Interviewer: The target is a bacterial mannose-6-phosphate isomerase, and the binder is an antibody Fv.

The target sequence is MSEKTPLEAGYGAGIIEDVRPWGKFRRFPHGDAGSIKIITVEPGGRLSLQFHDGRAEFWVVLDAGLEITVGDRVWLAAPNEEVVIPRRVPHRLRNVGRAAARILEIWIGRSAESDIVRLSDDYGRK

The starting binder is VH: QVQLVQSGAEVKKPGASVKVSCKAFGYTFTEFLIHWVRQAPGQGLEWVGWILPIYGETNYAQKFQGRVTMTRDTSISTAYMELSRLRSDDTAVYYCARQTDFVFGITIWGQGTMVTVSS VL: DIQMTQSPSSVSASVGDRVTIACRASESINALLNWYQQRPGKAPQLLIYAADVLYSGVPSRFSGSGSGTDFTLTINSLQPEDFATYYCQQFYDSTRTFGGGTKLEIK

Folding the sequences together gives this model.
Amino acid sequence: MSEKTPLEAGYGAGIIEDVRPWGKFRRFPHGDAGSIKIITVEPGGRLSLQFHDGRAEFWVVLDAGLEITVGDRVWLAAPNEEVVIPRRVPHRLRNVGRAAARILEIWIGRSAESDIVRLSDDYGRK
Amino acid sequence: QVQLVQSGAEVKKPGASVKVSCKAFGYTFTEFLIHWVRQAPGQGLEWVGWILPIYGETNYAQKFQGRVTMTRDTSISTAYMELSRLRSDDTAVYYCARQTDFVFGITIWGQGTMVTVSS
Amino acid sequence: DIQMTQSPSSVSASVGDRVTIACRASESINALLNWYQQRPGKAPQLLIYAADVLYSGVPSRFSGSGSGTDFTLTINSLQPEDFATYYCQQFYDSTRTFGGGTKLEIK
Repeated sequence: MSEKTPLEAGYGAGIIEDVRPWGKFRRFPHGDAGSIKIITVEPGGRLSLQFHDGRAEFWVVLDAGLEITVGDRVWLAAPNEEVVIPRRVPHRLRNVGRAAARILEIWIGRSAESDIVRLSDDYGRK
Repeated sequence: QVQLVQSGAEVKKPGASVKVSCKAFGYTFTEFLIHWVRQAPGQGLEWVGWILPIYGETNYAQKFQGRVTMTRDTSISTAYMELSRLRSDDTAVYYCARQTDFVFGITIWGQGTMVTVSS
Repeated sequence: DIQMTQSPSSVSASVGDRVTIACRASESINALLNWYQQRPGKAPQLLIYAADVLYSGVPSRFSGSGSGTDFTLTINSLQPEDFATYYCQQFYDSTRTFGGGTKLEIK
């Protein structure tokens, strides 16, 4: 188990898991002005390394094949993996698999599509 | 628990090279940048560079370009820093370090390796 | 490489004082700046990341502010254990340059 962060502890503490006779549900906290997106990355596709001033992000990995960068961490994510991206932390997606792969992205905080700073190059490839 | 364990102190003459090792425990070695940071006696922290173990890619501070080489052996979860053409002002404690999961900023430091360069 | 300049290089203060330490970047780094505390003989410890976010377990008397090129670490009500050297560090580009440090001496 990874060590908890201040952001992860705050957002993670708000996640509700409720067990019922038929199964369970898992509810994620979501603020007003937040956005929910499904991002599909085609094989070989790569988003720019970027960060946001006004928001953190919470990701749920939907498909295999995605390489995720968050700060100094770079890894191959498994389906159903949950990822917290703190505000002002550089992050990136890259599809190293052979099929399209998706994540669910939830914005935490007030932000807009224009709230983006793209860093100049492949982080860790200069 | 996560930790970084470094090789022992080294004494070198000017012009020689030194290679410091940093063995990682308690986490998936390939997933995190390993930074090297040095501190000369009584002086400040100086970032030397990083290596990304999954691909072996490196980035060095301009001051060390041409003198430093960072490598890793993923089979033993170990990173290396080699500094060549040593001079007396390279005398310092050399640290390997990484961030904690989901926190941006270095929070995990090796114990440090004293490298002394004396004529 | 992005250069980080800290001022002052040293400061003497009394327990209970408010102390402010400055860090200036050679180019805009947005808010991608960390602060570290290093006590004598110890490894550095993260205090603040992303300019103003307090790391877990750090006392609330520490705070950070700034964006762009000018950043400030503030210690309210200085305590004896705050005797240490403080470093800023940028993480905006692919390098991780540190400032030169500010030594805080408690008098």

What does the site look like?

Designer: The structures and binding effects described here are inferred by computation, not observed. Numbering runs sequentially along each chain, without an antibody scheme. The site combines strands and loops. Target Asp72, in a loop, meets heavy Leu33, His35 and Gln99 and light Arg96. The heavy chain also lies against target strand residues Glu67 and Arg73 to Trp75, while the light chain covers target loop residues Phe51, Arg88, Pro90 and Leu119.

Interviewer: Call the best design so far the parent, and compare each design with it. Tighter or looser binding after heavy Leu33Phe with light Tyr92Trp/Arg96Phe?

Designer: Far looser, by prediction. In the parent, heavy Leu33 rests against target Asp72, light Arg96 forms a salt bridge with that aspartate, and light Tyr92 touches target Leu119. The mutant has no reliable placement on the target. Lost charge pairing or added bulk could be responsible, but the effects cannot be separated here.

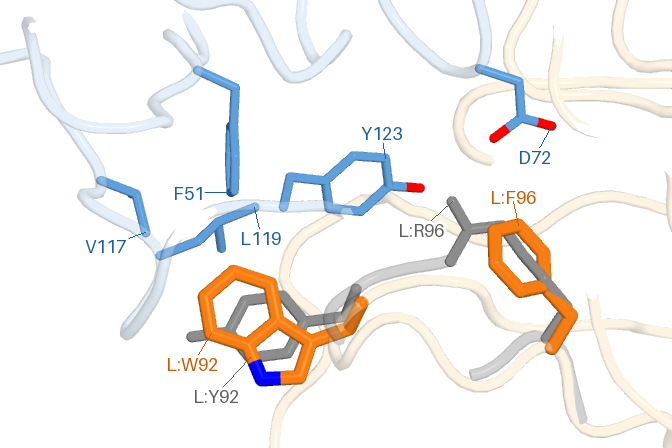
Light Tyr92Trp/Arg96Phe overlaid on the parent's pose near target Phe51, Asp72 and Leu119, with old side chains gray, new ones orange and target residues blue. Here and below, any dashes link polar atoms that lie close in one sampled model; the text counts only contacts that most of the models share.

Interviewer: Estimate whether heavy Tyr55Ser/Val103Trp with light Leu54Phe improves, impairs or maintains binding.

Designer: It likely maintains it, so the parent stays. Heavy Tyr55 hydrogen-bonds to target Glu67 and Arg94, and serine loses both. The other two positions make no lasting contact before or after, while light Ser94 gains one with target Asp122. Either those hydrogen bonds contribute little or other changes offset their loss.

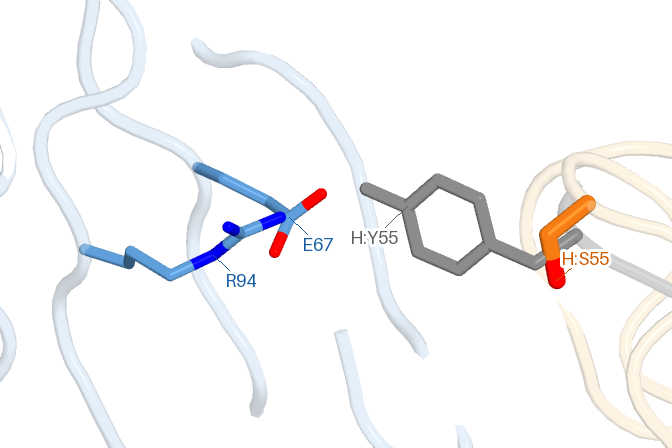
Heavy Tyr55Ser beside target Glu67 and Arg94.

Interviewer: Can you tell me whether light Leu32Asp improves or worsens binding?

Designer: It is predicted to worsen it greatly. The leucine lies against target Phe51 and Pro90, and with aspartate no dependable complex emerges. Those nonpolar rings probably offer nothing to repay stripping water from a charged group.

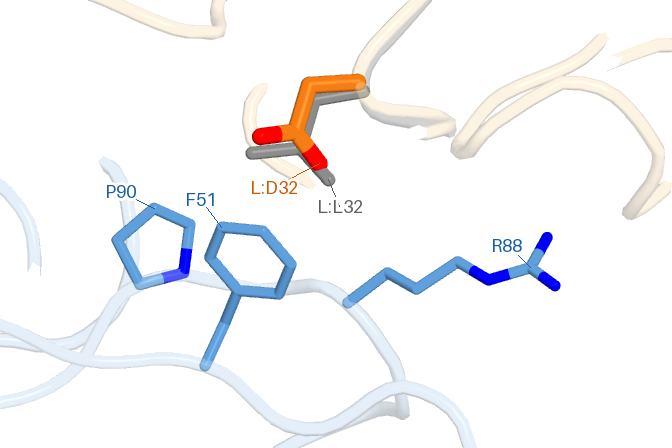
Light Leu32Asp overlaid on the parent's pose near target Phe51, Arg88 and Pro90.

Interviewer: Does light Asn30Asp make this a better or a worse binder?

Designer: Neither; predicted binding stays comparable, and the mutation is not kept. Both side chains touch target Phe51. The new negative charge sits near target Asp53, but any repulsion seems tolerable.

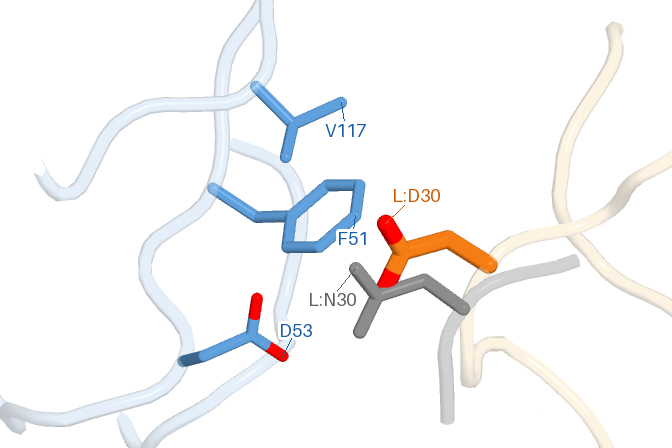
Light Asn30Asp beside target Phe51, Asp53 and Val117.

Interviewer: Does light Arg96Tyr strengthen or weaken the complex?

Designer: It weakens the modelled complex severely. Tyrosine cannot replace the arginine's salt bridge to target Asp72, and the binder's position becomes uncertain. This single mutation suggests that the aspartate needs its positive partner, which could also explain the first design's result.

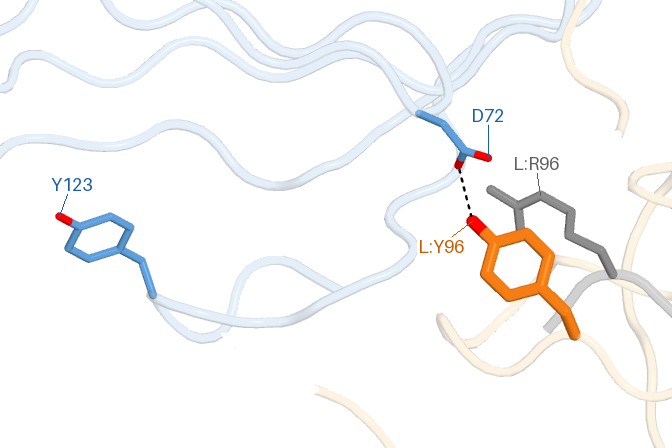
Light Arg96Tyr beside target Asp72 and Tyr123.

Interviewer: Quick question: does heavy Leu33Phe/Phe104Val with light Asn30Ser make it bind better?

Designer: Yes, predicted binding goes up, and this becomes the parent. Heavy Phe33 keeps the backbone hydrogen bond and packing with target Asp72 and also reaches target Tyr123. Heavy Val104 still touches target Gly71 but gives up Val89 and Pro90. Light Ser30 only grazes target Phe51, and light Ser94 gains a hydrogen bond to target Asp121. The aromatic contact may help, though no mutation can be credited alone.

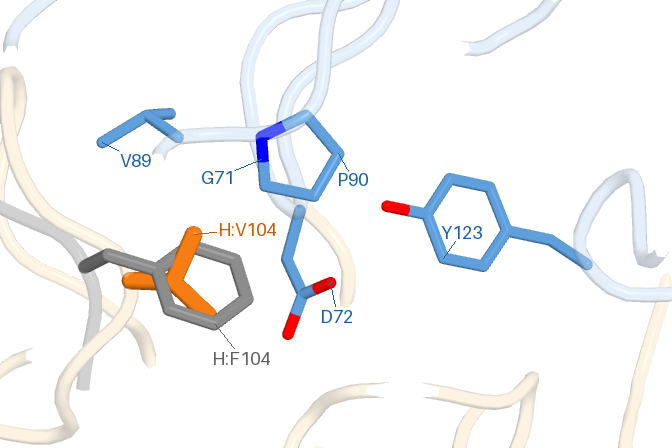
Heavy Phe104Val near target Gly71, Asp72, Val89 and Pro90.

Interviewer: Tighter or looser after light Leu32Val?

Designer: Much looser, the prediction says. Leucine's contacts with target Phe51 and Pro90 give way to no trustworthy arrangement. Valine is nonpolar but shorter and branched nearer the backbone, so this position appears to need leucine's reach and shape as well as its greasiness.

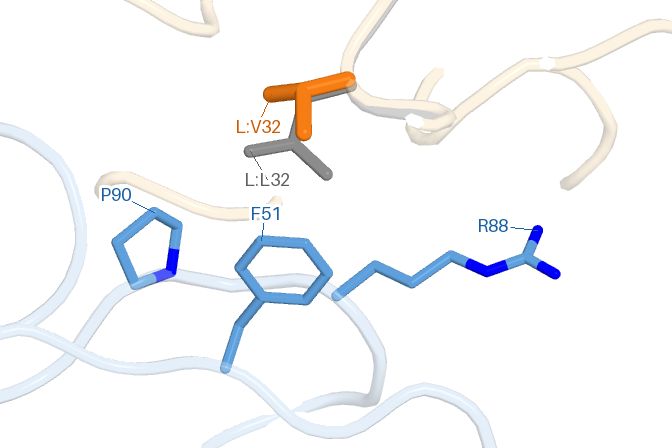
Light Leu32Val overlaid on the parent's pose near target Phe51, Arg88 and Pro90.

Interviewer: Would you estimate that light Asp93Met improves, impairs or maintains binding?

Designer: It likely maintains it, and the parent stands. The aspartate only brushes target Asp121 and Tyr123, and methionine brushes Asp121 alone. New contacts elsewhere, including light Tyr92 against target Phe51, bring no evident benefit.

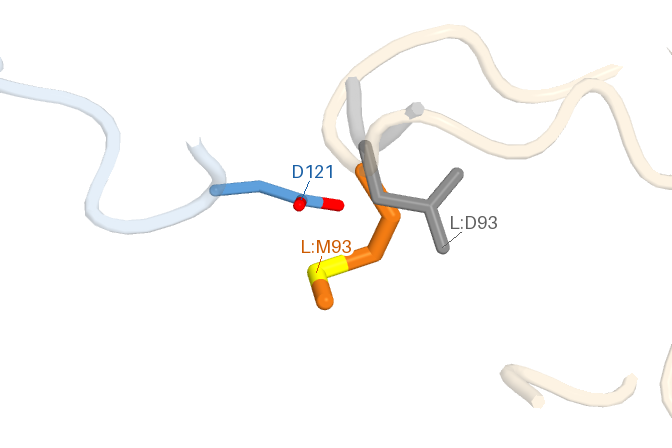
Light Asp93Met beside target Asp121.

Interviewer: Does heavy Trp50Ile improve or worsen binding?

Designer: It worsens computed binding sharply. The tryptophan rests against target Tyr123, whereas the isoleucine design cannot be placed with confidence. A smaller aliphatic group probably cannot supply the broad surface that the indole offers that ring.

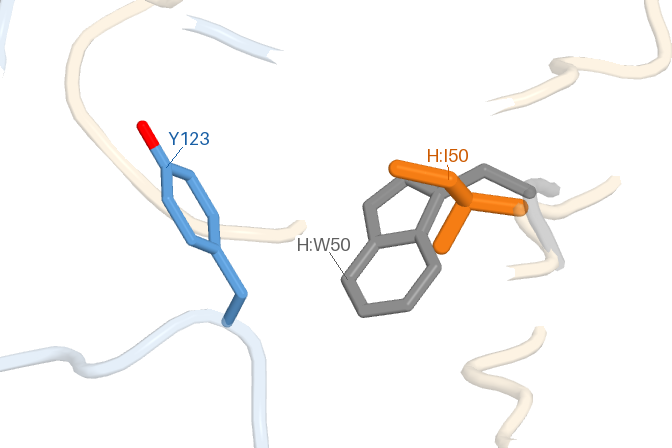
Heavy Trp50Ile overlaid on the parent's pose beside target Tyr123.

Interviewer: How do you assess heavy Tyr55Phe with light Ser94Asn/Arg96Tyr: a better or a worse binder?

Designer: A far worse binder, by prediction. In the parent, heavy Tyr55 hydrogen-bonds to target Glu67, light Ser94 does so to target Asp121, and light Arg96 pairs with target Asp72. No convincing complex remains. Light Arg96Tyr is the main suspect because it is so damaging alone, though the others may contribute.

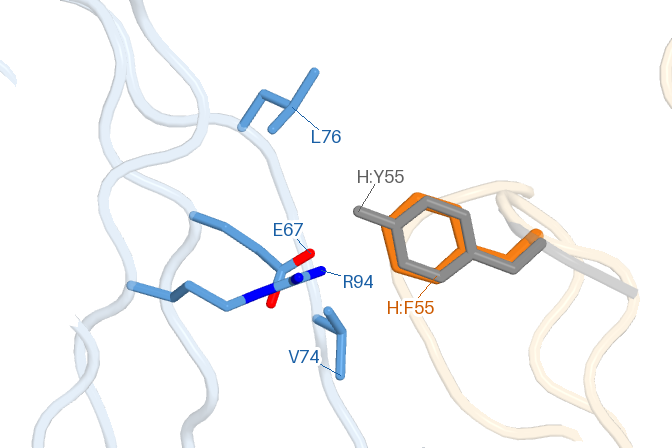
Heavy Tyr55Phe overlaid on the parent's pose near target Glu67, Val74, Leu76 and Arg94.

Interviewer: Does heavy Val103Glu strengthen or weaken the complex?

Designer: It does neither in the model, so valine stays. Both residues merely skim target Pro86 and Val89, which may leave the charge exposed to water. Heavy Glu31 loses its packing against target Arg73 without apparent cost.

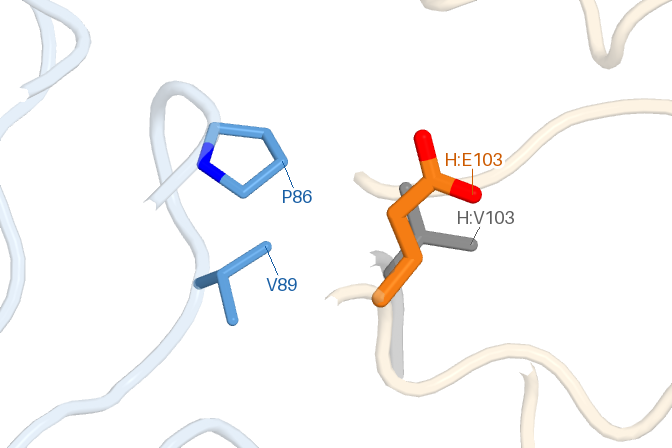
Heavy Val103Glu beside target Pro86 and Val89.

Interviewer: Does heavy Val103Gly make it bind better?

Designer: Yes, expected binding rises, making this the parent. In place of valine's glancing contacts, glycine forms a backbone-to-backbone hydrogen bond with target Asp72. Its small size and flexibility plausibly let the CDR-H3 loop settle differently. Heavy Asp101 gains a backbone hydrogen bond with target Arg73, heavy Phe102 meets target Pro86, and heavy Gln99 switches its hydrogen bond from the backbone of target Asp72 to the side chain. Some packing is lost, including heavy Val104 against target Gly71.

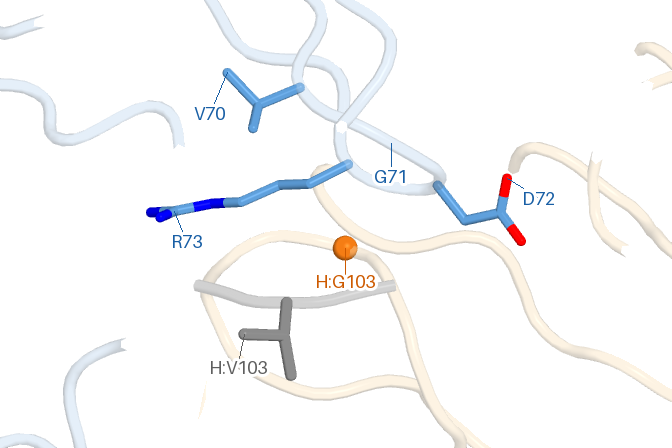
Heavy Val103Gly near target Val70, Gly71, Asp72 and Arg73, with the old binder overlaid on the new pose.

Interviewer: Tighter or looser after heavy Phe33Tyr/Gly103Leu with light Val53Leu?

Designer: Predicted to be far looser. The binder shifts, and heavy Leu103 loses glycine's hydrogen bond to target Asp72. The links from heavy Asp101 to target Arg73 and heavy Phe102 to target Pro86 go too. Heavy Tyr33 adds contact with target Val74, while light Leu53 scarcely reaches target Lys4 and Arg87. Undoing the glycine's loop arrangement is a plausible cause, but it is not isolated.

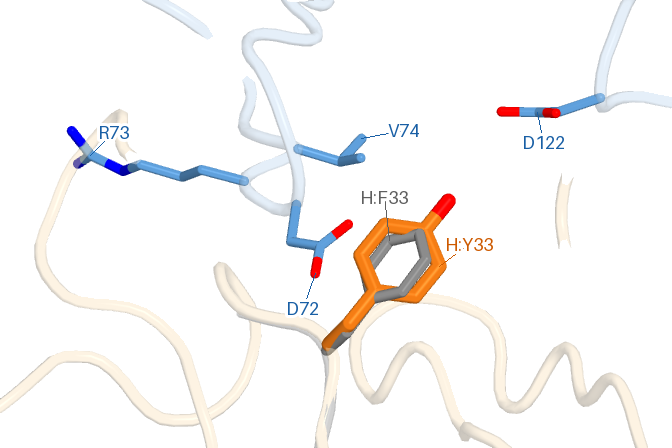
Heavy Phe33Tyr near target Asp72, Arg73, Val74 and Asp122.

Interviewer: Estimate whether light Val53Ile improves, impairs or maintains binding.

Designer: It likely maintains it and is not carried forward. Isoleucine reaches target Arg87, where valine has no stable contact, and heavy Phe33 and Trp50 gain packing with target Tyr123. However, heavy Glu57 loses contact with target Arg125 and Lys126, so gains and losses may cancel.

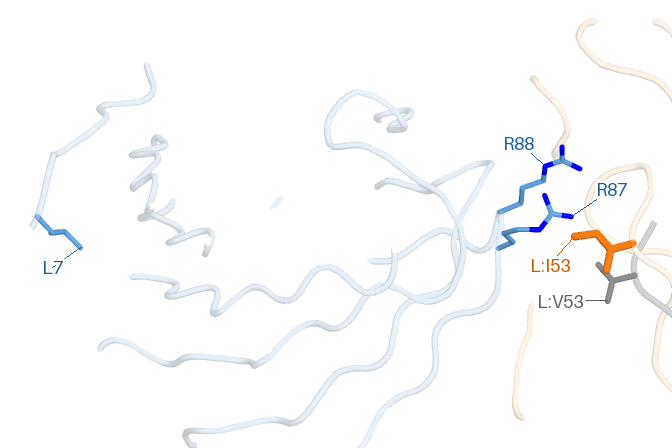
Light Val53Ile near target Leu7, Arg87 and Arg88.

Interviewer: Can you tell me whether heavy Phe32Trp with light Asp52Tyr/Tyr92Asn improves or worsens binding?

Designer: It worsens predicted binding. Heavy Trp32 keeps the contact with target Arg73, but light Tyr52 trades a salt bridge with target Arg88 for a hydrogen bond and packing. Light Asn92 loses target Phe51 and hardly touches Leu119, and the binder shifts. Either light mutation could plausibly account for the decline.

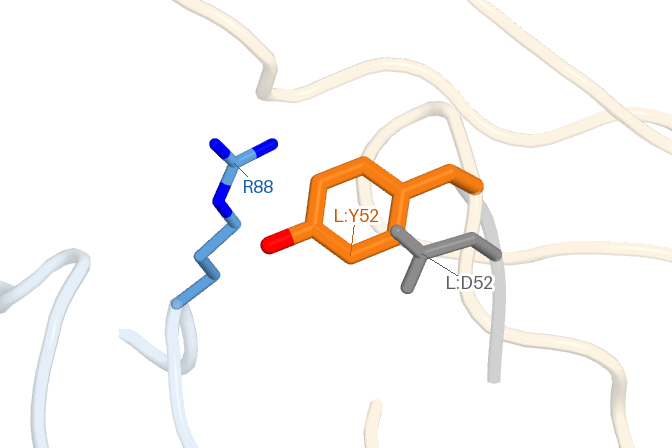
Light Asp52Tyr beside target Arg88.

Interviewer: Does heavy Gln99Met turn this into a better or a worse binder?

Designer: A better binder in the prediction, and the new parent. Methionine gives up glutamine's hydrogen bond to target Asp72 but still lies against it. Heavy Phe33, Trp50 and Glu57 all gain packing with target Tyr123, while heavy Glu57 loses packing with target Arg125 and a hydrogen bond to Lys126. Since the aspartate has other polar partners, a flexible nonpolar neighbour may fit better here.

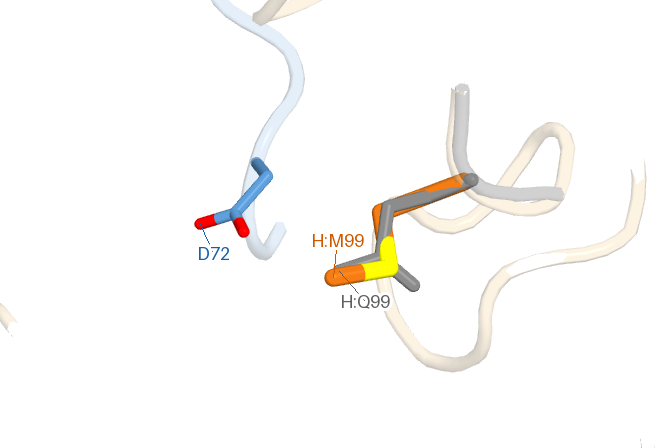
Heavy Gln99Met beside target Asp72.

Interviewer: Does heavy Met99Val/Gly103Gln with light Asp52Trp strengthen or weaken the complex?

Designer: It weakens the computed complex. Heavy Val99 still touches target Asp72, but heavy Gln103 loses the backbone hydrogen bond to it, and heavy Asp101 loses its bond to target Arg73. Light Trp52 lies against target Arg88 in place of salt bridges to Arg87 and Arg88. Both the glycine and the acid may be missed, though their shares are unknown.

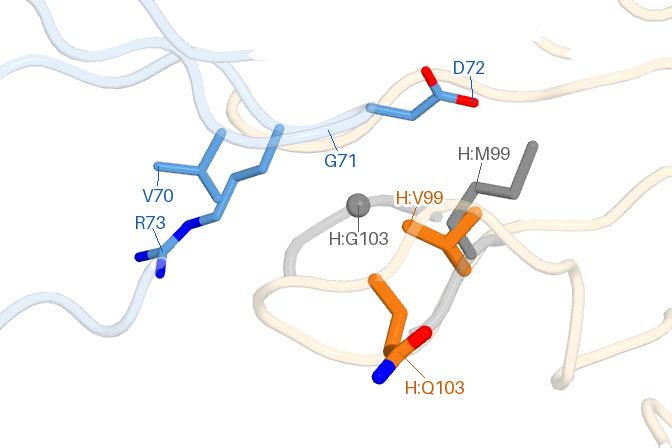
Heavy Met99Val/Gly103Gln near target Val70, Gly71, Asp72 and Arg73.

Interviewer: Which design comes out best overall?

Designer: The one carrying heavy Leu33Phe/Gln99Met/Val103Gly/Phe104Val and light Asn30Ser. It is predicted to bind far better than the start, with a confidently modelled interface.

Its sequence is VH: QVQLVQSGAEVKKPGASVKVSCKAFGYTFTEFFIHWVRQAPGQGLEWVGWILPIYGETNYAQKFQGRVTMTRDTSISTAYMELSRLRSDDTAVYYCARMTDFGVGITIWGQGTMVTVSS VL: DIQMTQSPSSVSASVGDRVTIACRASESISALLNWYQQRPGKAPQLLIYAADVLYSGVPSRFSGSGSGTDFTLTINSLQPEDFATYYCQQFYDSTRTFGGGTKLEIK

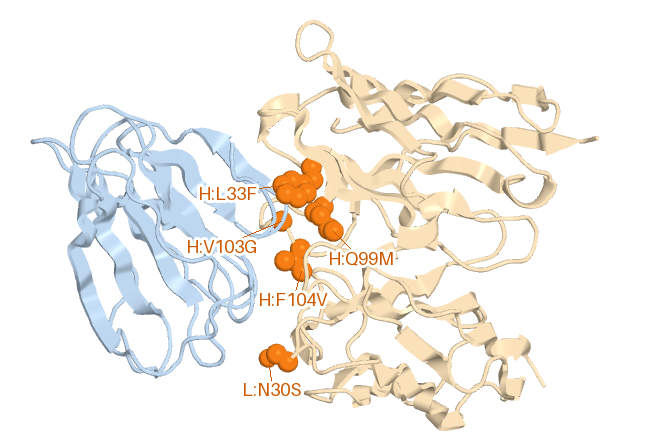
The final complex, with the target pale blue, the binder pale orange and side chains that differ from the start as orange spheres.

Interviewer: What does this target want from a binder?

Designer: The predictions favor surrounding target Asp72 with a positive charge from light Arg96, a hydrogen bond from heavy His35, backbone hydrogen bonds from heavy Phe33 and Gly103, and nonpolar packing from heavy Met99. Around that centre, they favor aromatic heavy Phe33 and Trp50 against target Tyr123, and light Leu32 against target Phe51 and Pro90. An acid at light 52 appears to suit target Arg87 and Arg88, although that evidence comes from combined mutations.

They argue against an aromatic replacement for light Arg96, a shorter or charged residue at light 32, and losing the large ring at heavy 50. Restoring a side chain at heavy 103 also looks unfavorable. Light 30, 53 and 93 tolerate the single mutations tried, but an added contact at the edge is not enough by itself to raise predicted affinity.